Client: The target is the fucolectin-related protein of Streptococcus pneumoniae serotype 4, and the site is a patch of loops bordered by strands.

Target sequence: GSHMASTPDKFNDGNLNIAYAKPTTQSSVDYNGDPNRAVDGNRNGNFNSGSVTHTRADNPSWWEVDLKKMDKVGLVKIYNRTDAETQRLSNFDVILYDNNRNEVAKKHVNNLSGESVSLDFKEKGARYIKVKLLTSGVPLSLAEVEVFRES

Starting minibinder, 93 residues: NELQAALDEIRSLFRELHSLLEESVDTSDPAVRRKLRRSIEKLLRRIKERIEAVAGSGSEEAENLAENEARHYKQQERFFAEIMKQEAARAAQ

Structure prediction before any mutation:
Amino acid sequence: GSHMASTPDKFNDGNLNIAYAKPTTQSSVDYNGDPNRAVDGNRNGNFNSGSVTHTRADNPSWWEVDLKKMDKVGLVKIYNRTDAETQRLSNFDVILYDNNRNEVAKKHVNNLSGESVSLDFKEKGARYIKVKLLTSGVPLSLAEVEVFRES
Amino acid sequence: NELQAALDEIRSLFRELHSLLEESVDTSDPAVRRKLRRSIEKLLRRIKERIEAVAGSGSEEAENLAENEARHYKQQERFFAEIMKQEAARAAQ
């Protein structure tokens, strides 16, 4: 962002990322930006490095990970593309669903103040985590989505 | 291509590591946890060796990819160290 964005994410570097290599889907795929790039452990947001997702300009664009079971969701950290079009990751919801696809939590993000945002879901029980742009006709790109059990 | 195959192997090892770390946190049986600890240590050593091999291949692409995998390795090494610290604290009670 425009200011030194100090997200309080220091303790997630010593926590287990339960989204790592979990199954992913998204609304569409453009530029070979497959959804699994956001859970491959590579935070590098330069699209040409090969680890950033990309959808088409869907109505709306979304991305989702399946944790494969109900799990405890504390912090969700989302890393943006960094080489271009960084404003696209704005006006979005992060939504948690249970085993039955019922929404159990939702948080809205207007803008990122830096390259990432950390959202505290207070150890909510969930299985699916979705990132959904609210603006139609905008592609979605994510460098990485990390999910930690502890807040 | 050989670089992609090496990265796929590293990622496969990380998938197994994450599974074992998760089980280590979730189990209440000390004997199972000790066995998991030994398996985790072996996996960490193998992952490190594979990352170093990718970095040693000499291309800038390989070095950048190895650096990203090394960051992930350090995260998991730290998490494992924290688990072991918490186990030591419980045993001292």

How do they meet?

Consultant: Through binder helices 1 and 3. Binder F14, H18 and H72 lie against target Y20, while H18, L21 and F79 cover target L16. Binder E22 and D26 form salt bridges with target R149. All structures and binding effects here are computed and await experimental confirmation. Each variant is made from, and compared with, the best design so far, called the template.

Client: Which direction does binding move with D26Y?

Consultant: Sharply downward, in the prediction. Binder D26, on helix 1, pairs its negative charge with target R149. Tyrosine is bulky and neutral, and the variant cannot be placed on the target with confidence. Losing the salt bridge is a plausible cause, though the ring may also fit poorly. D26 stays.

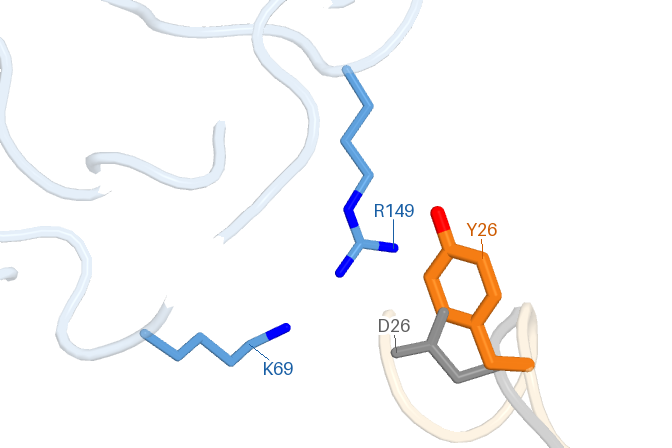
D26Y laid onto the template's pose near target K69 and R149, with the old side chain gray, the new one orange and target residues blue. Only one of the repeated predictions is pictured each time, with dashes for its possible hydrogen bonds; the description keeps to bonds found in a majority of the models.

Client: Does R15T favour binding or disfavour it?

Consultant: It is predicted to favour it. Both side chains rest against target A21 from helix 1, so the contacts don't explain the gain. A short, neutral threonine may simply suit that small nonpolar surface better than a long, charged arginine. This becomes the template.

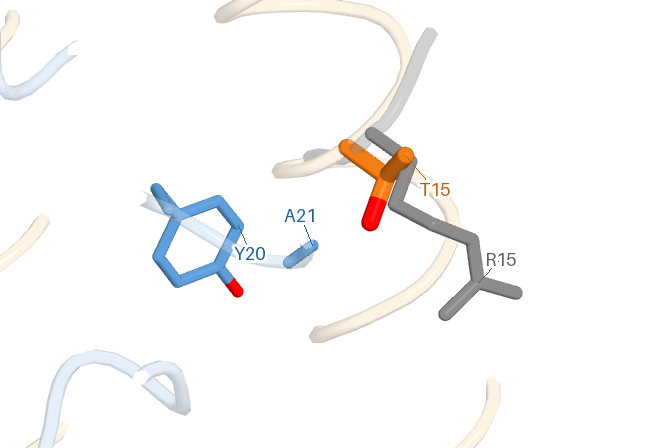
R15T beside target Y20 and A21.

Client: Do Q76M and I83L together weaken the interaction?

Consultant: No, the modelled interaction tightens, and both are carried forward. On helix 3, Q76 only grazes target N15 and L16, whereas methionine settles against L16, a natural partner for a nonpolar chain. Binder N68 also gains a hydrogen bond to the backbone of target G41. Position 83 makes no lasting contact either way, but neither mutation is tested alone, so the credit belongs to the pair.

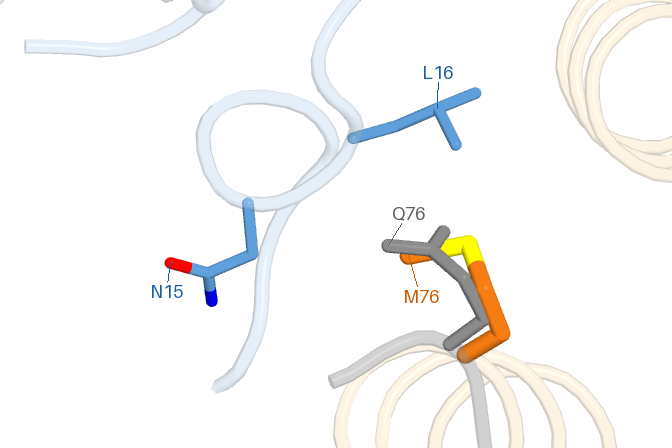
Q76M beside target N15 and L16.

Client: Can you tell me whether H18N improves or worsens binding?

Consultant: It worsens predicted binding. Binder H18, on helix 1, touches target L16, N17 and Y20 and hydrogen-bonds to the N17 backbone. The smaller asparagine keeps L16 and Y20 but loses N17, suggesting that histidine's reach helps in this pose. The template keeps H18.

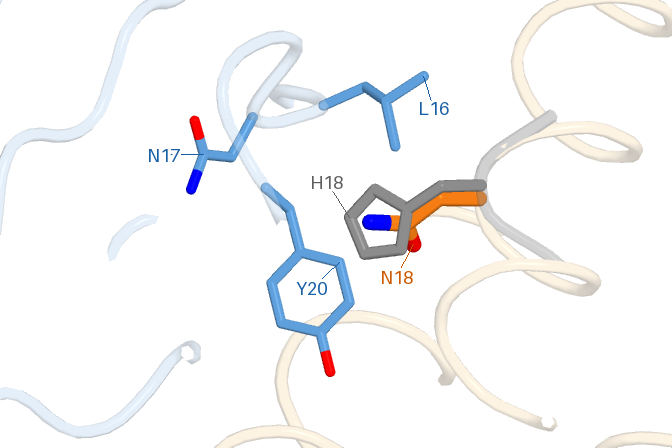
H18N among target L16, N17 and Y20.

Client: Does the variant with F14L and E82K bind more tightly than the template?

Consultant: No, it is expected to bind far less tightly, and is set aside. The ring of binder F14 lies against target Y20, which leucine hardly reaches here. On helix 3, position 82 trades contact with target F11 for a hydrogen bond to N15 and a salt bridge with E150. Binder T15 and M76 leave target A21 and L16 for Y20. The new bonds apparently fail to offset the disturbed packing, though neither mutation can be blamed alone.

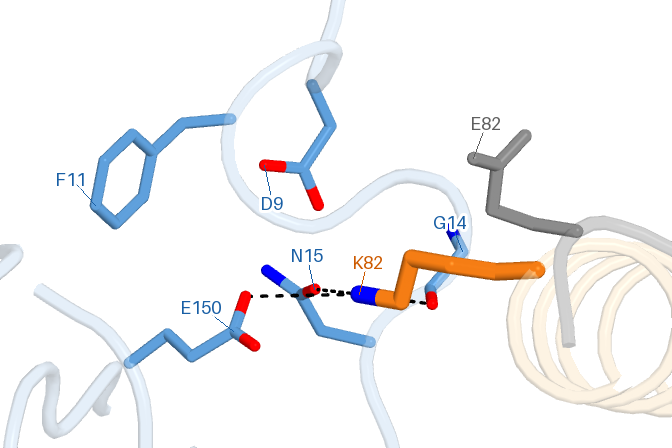
E82K with target D9, F11, G14, N15 and E150.

Client: We are deciding what to keep, so should F14L with F79A bind worse than the template?

Consultant: Yes, far worse by prediction, so keep the template. L14 again only brushes target Y20. Binder F79, on helix 3, covers target F11, N15 and L16, while alanine merely skims G14 and L16, and the pose shifts. Removing both rings probably strips too much nonpolar surface from the interface.

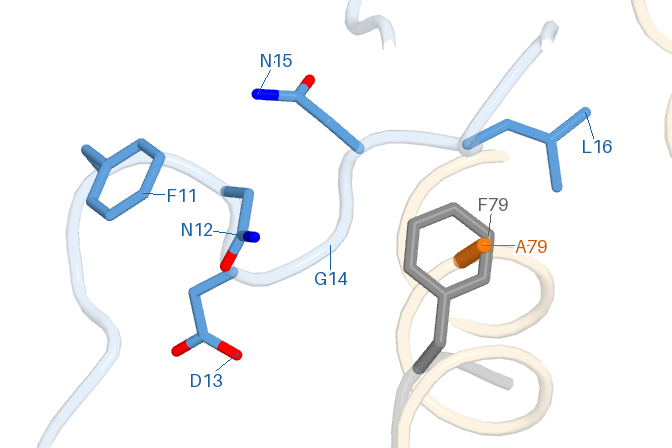
F79A beside the target stretch from F11 to L16.

Client: Which way does binding move with H18N plus N68Q?

Consultant: Computed binding falls steeply, and neither is kept. Of the histidine's target partners, N18 retains only Y20. Binder N68, on helix 3, bonds to the backbone of target G41 and leans on N42, whereas Q68 here scarcely touches N42. Both helices lose a hydrogen bond to the target backbone, which may explain why the drop exceeds that of H18N alone.

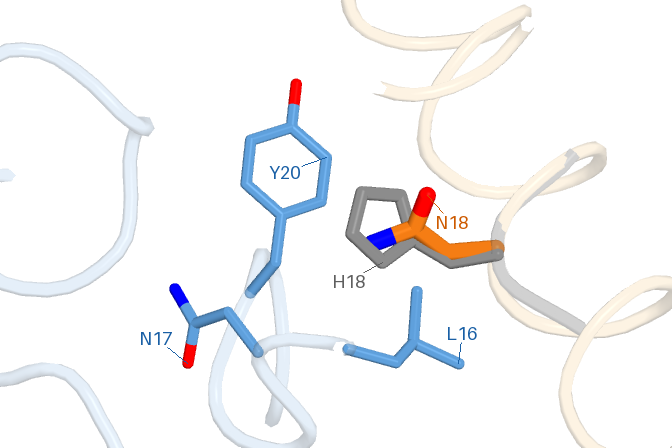
H18N with target L16, N17 and Y20.

Client: Do T15R, H18N and H72V together favour binding or disfavour it?

Consultant: They disfavour it in the model, so the template stands. R15 still meets target A21. N18 holds target L16 and the N17 backbone but loses Y20, while V72, on helix 3, keeps target Y20 and adds G41. The binder shifts, and its N68 loses the bond to G41. T15R reverses an earlier gain and H18N has already done harm alone, so they are plausible causes. The valine's own effect is unresolved.

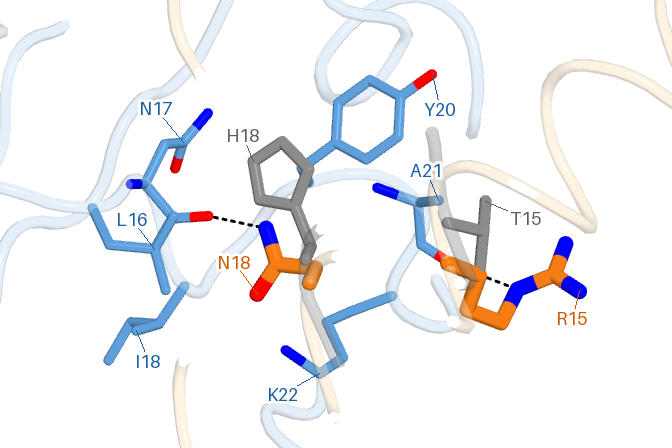
H18N and T15R with target L16, N17, I18, Y20, A21 and K22.

Client: Does combining F14L, V25R and H72V weaken the interaction?

Consultant: No, it is predicted to tighten, and all three enter the template. On helix 1, V25 hardly reaches target R149. Arginine lies along it and forms a salt bridge with target D71, despite the nearby positive charges of K69 and R149. V72 contacts target Y20 and G41, and in the shifted pose L14 sits properly against Y20. Binder H18 gains target I18, and binder R71 bonds to the G41 backbone. The salt bridge is an attractive explanation, but it is not isolated.

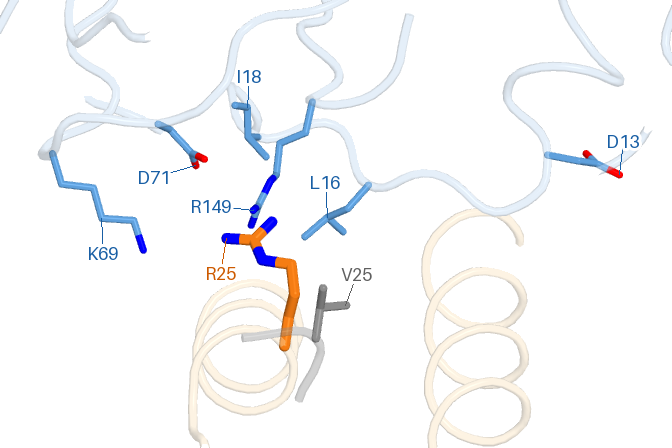
V25R with target D13, L16, I18, K69, D71 and R149.

Client: Does V72W improve or worsen binding?

Consultant: It greatly worsens computed binding, so valine stays. Tryptophan keeps target Y20 and G41 and adds N17, but binder L14 loses target Y20 and binder H18 loses target I18. The large ring seems to make room for itself at its neighbours' expense.

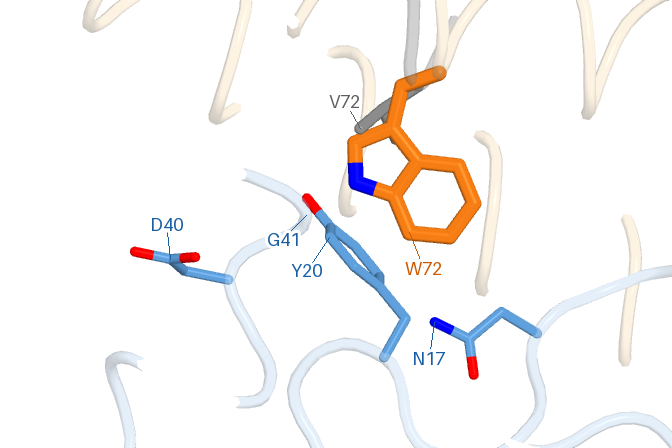
V72W among target N17, Y20, D40 and G41.

Client: On the current template, does H18N with N68Q bind more tightly?

Consultant: No, about as tightly, by prediction, and the template is unchanged. N18 gives up target I18 but keeps L16, Y20 and the bond to the N17 backbone. Q68 still leans on target N42, with its hydrogen bond moving from N42 to the G41 backbone. This pair was very costly earlier, and is probably tolerated now because both positions remain hydrogen-bonded to the target.

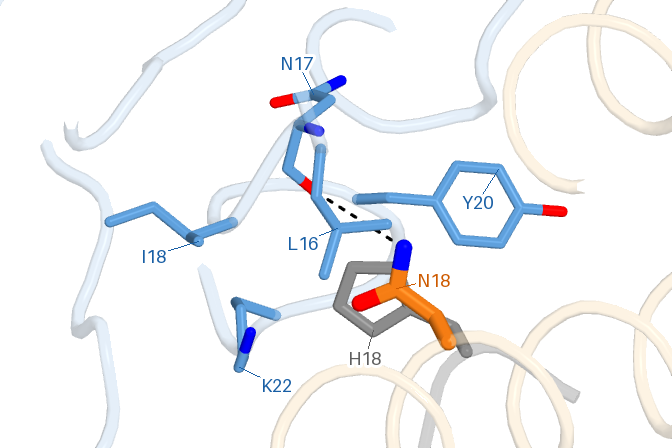
H18N with target L16, N17, I18, Y20 and K22.

Client: Should the R46E variant bind worse than the template?

Consultant: No, it is expected to bind about the same. Position 46 is on helix 2, with no lasting target contact before or after, which probably explains why reversing its charge matters little. Binder N68 loses its hydrogen bond to target N42 without evident cost. R46 stays.

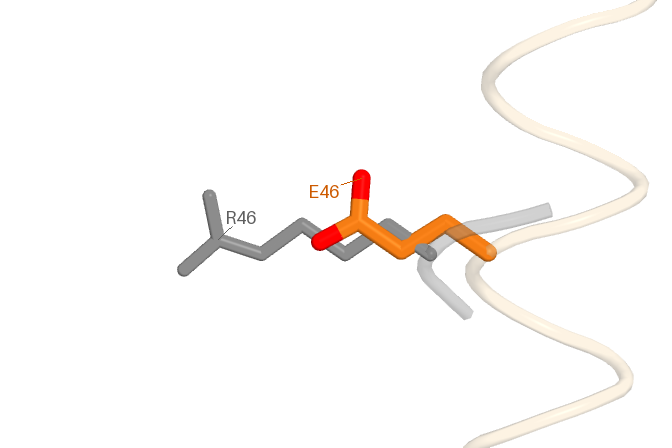
R46E, with no target residue near enough to draw.

Client: Which direction does binding move with L14Y and R71Q?

Consultant: Far downward in the model, so both are dropped. Tyrosine touches target Y20, as leucine does. Binder R71, on helix 3, bonds to the backbone of target G41 and lies against R43 despite their like charges, while the shorter glutamine makes no stable contact. That is the visible loss, but the bulkier tyrosine could also contribute.

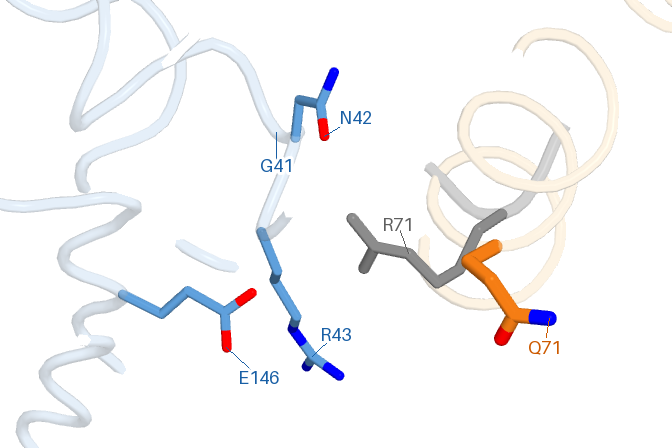
R71Q near target G41, N42, R43 and E146.

Client: Does E22D favour binding or disfavour it?

Consultant: Neither, the prediction suggests. Binder E22, on helix 1, now forms a salt bridge with target K22, and aspartate pairs with target K69 and R149 instead. Both sit near the negative charge of target D71. With several positive partners available, either acid seems to serve. E22 remains.

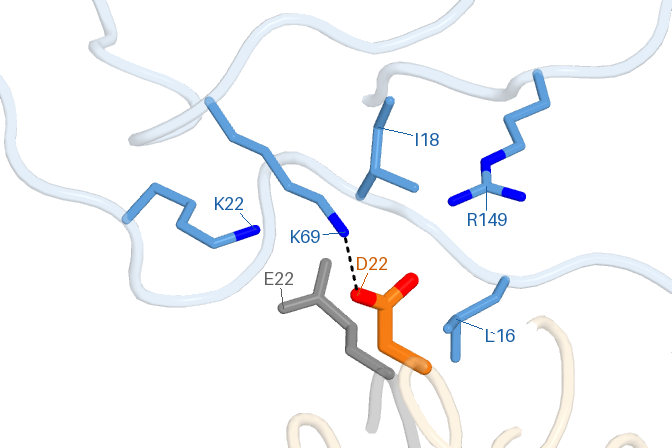
E22D with target L16, I18, K22, K69 and R149.

Client: Do E22R, R71Q and F79L together weaken the interaction?

Consultant: Yes, they are predicted to weaken it severely, and none is kept. No reliable pose emerges, so the new contacts are unknown. E22R puts a positive charge where an acid paired with target K22, R71Q removes the arginine reaching target G41 and R43, and F79L removes the ring covering target G14, N15 and L16. Any of these could contribute.

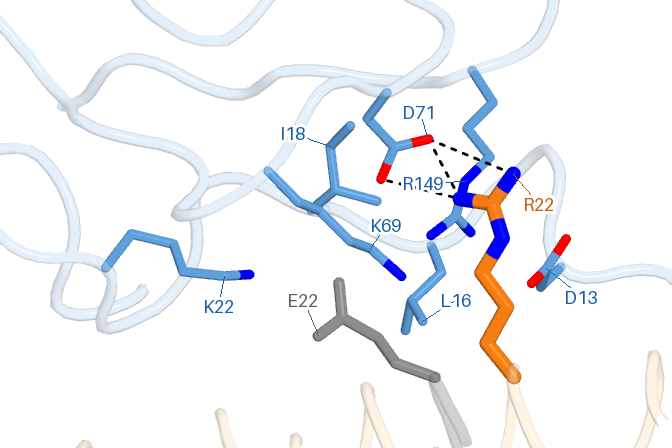
E22R with target D13, L16, I18, K22, K69, D71 and R149.

Client: Does the variant with N68Q and E82K bind more tightly than the template?

Consultant: Yes, more tightly in the prediction, and both are adopted. Q68 stays against target N42 and moves its hydrogen bond to the G41 backbone. E82 only grazes target G14, whereas lysine hydrogen-bonds to N15. Binder Q75 also gains target F11 and a bond to the N15 backbone. Together these apparently outweigh the lost contacts of binder L21, D26 and R71 with target L16, R149 and G41, respectively. Both mutations appeared in poorer variants too, so context seems to matter.

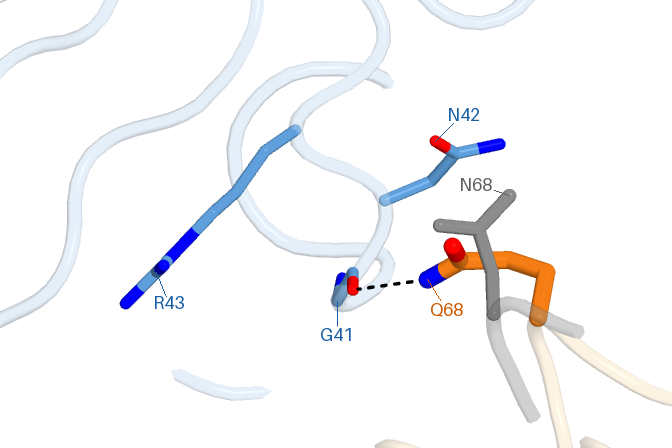
N68Q beside target G41, N42 and R43.

Client: Which design is best overall?

Consultant: That one, carrying F14L, R15T, V25R, N68Q, H72V, Q76M, E82K and I83L. It is predicted to bind far better than the start, with a confidently modelled interface.

Final sequence: NELQAALDEIRSLLTELHSLLEESRDTSDPAVRRKLRRSIEKLLRRIKERIEAVAGSGSEEAENLAEQEARVYKQMERFFAKLMKQEAARAAQ

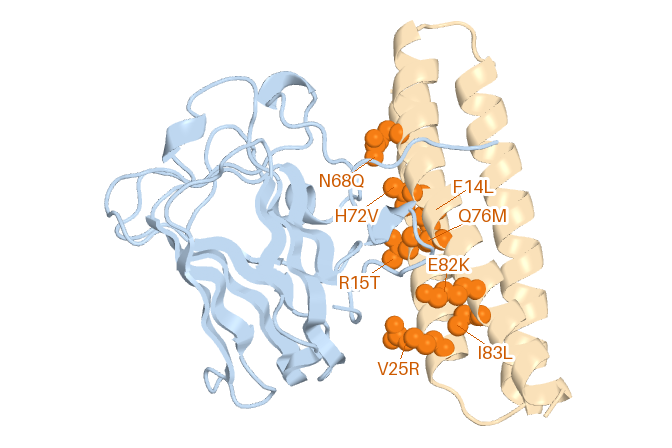
The final complex, with the target pale blue, the binder pale orange and side chains that differ from the start as orange spheres.

Client: What does this target want from a binder?

Consultant: The predictions favour close packing around target Y20, supplied by binder L14, H18, V72 and M76, with the F79 ring over target G14 to L16. Histidine at binder 18 also bonds to the target backbone, and threonine is preferred to arginine at 15. Around this core, the favoured design matches polar partners: an acid at 22 for the target's basic residues, R25 for target D71, Q68 for the G41 backbone, and Q75 and K82 for N15. Many of these are supported only in combination.

The predictions argue against tryptophan at binder 72 and, at least in the starting pose, tyrosine at 26. They also disfavour the combinations that shrink F79, replace R71 or reverse the charge at 22. Variants carrying F14L, H18N, N68Q or E82K fare differently as their surroundings change, so judge those mutations by whether the packing and backbone hydrogen bonds around them survive.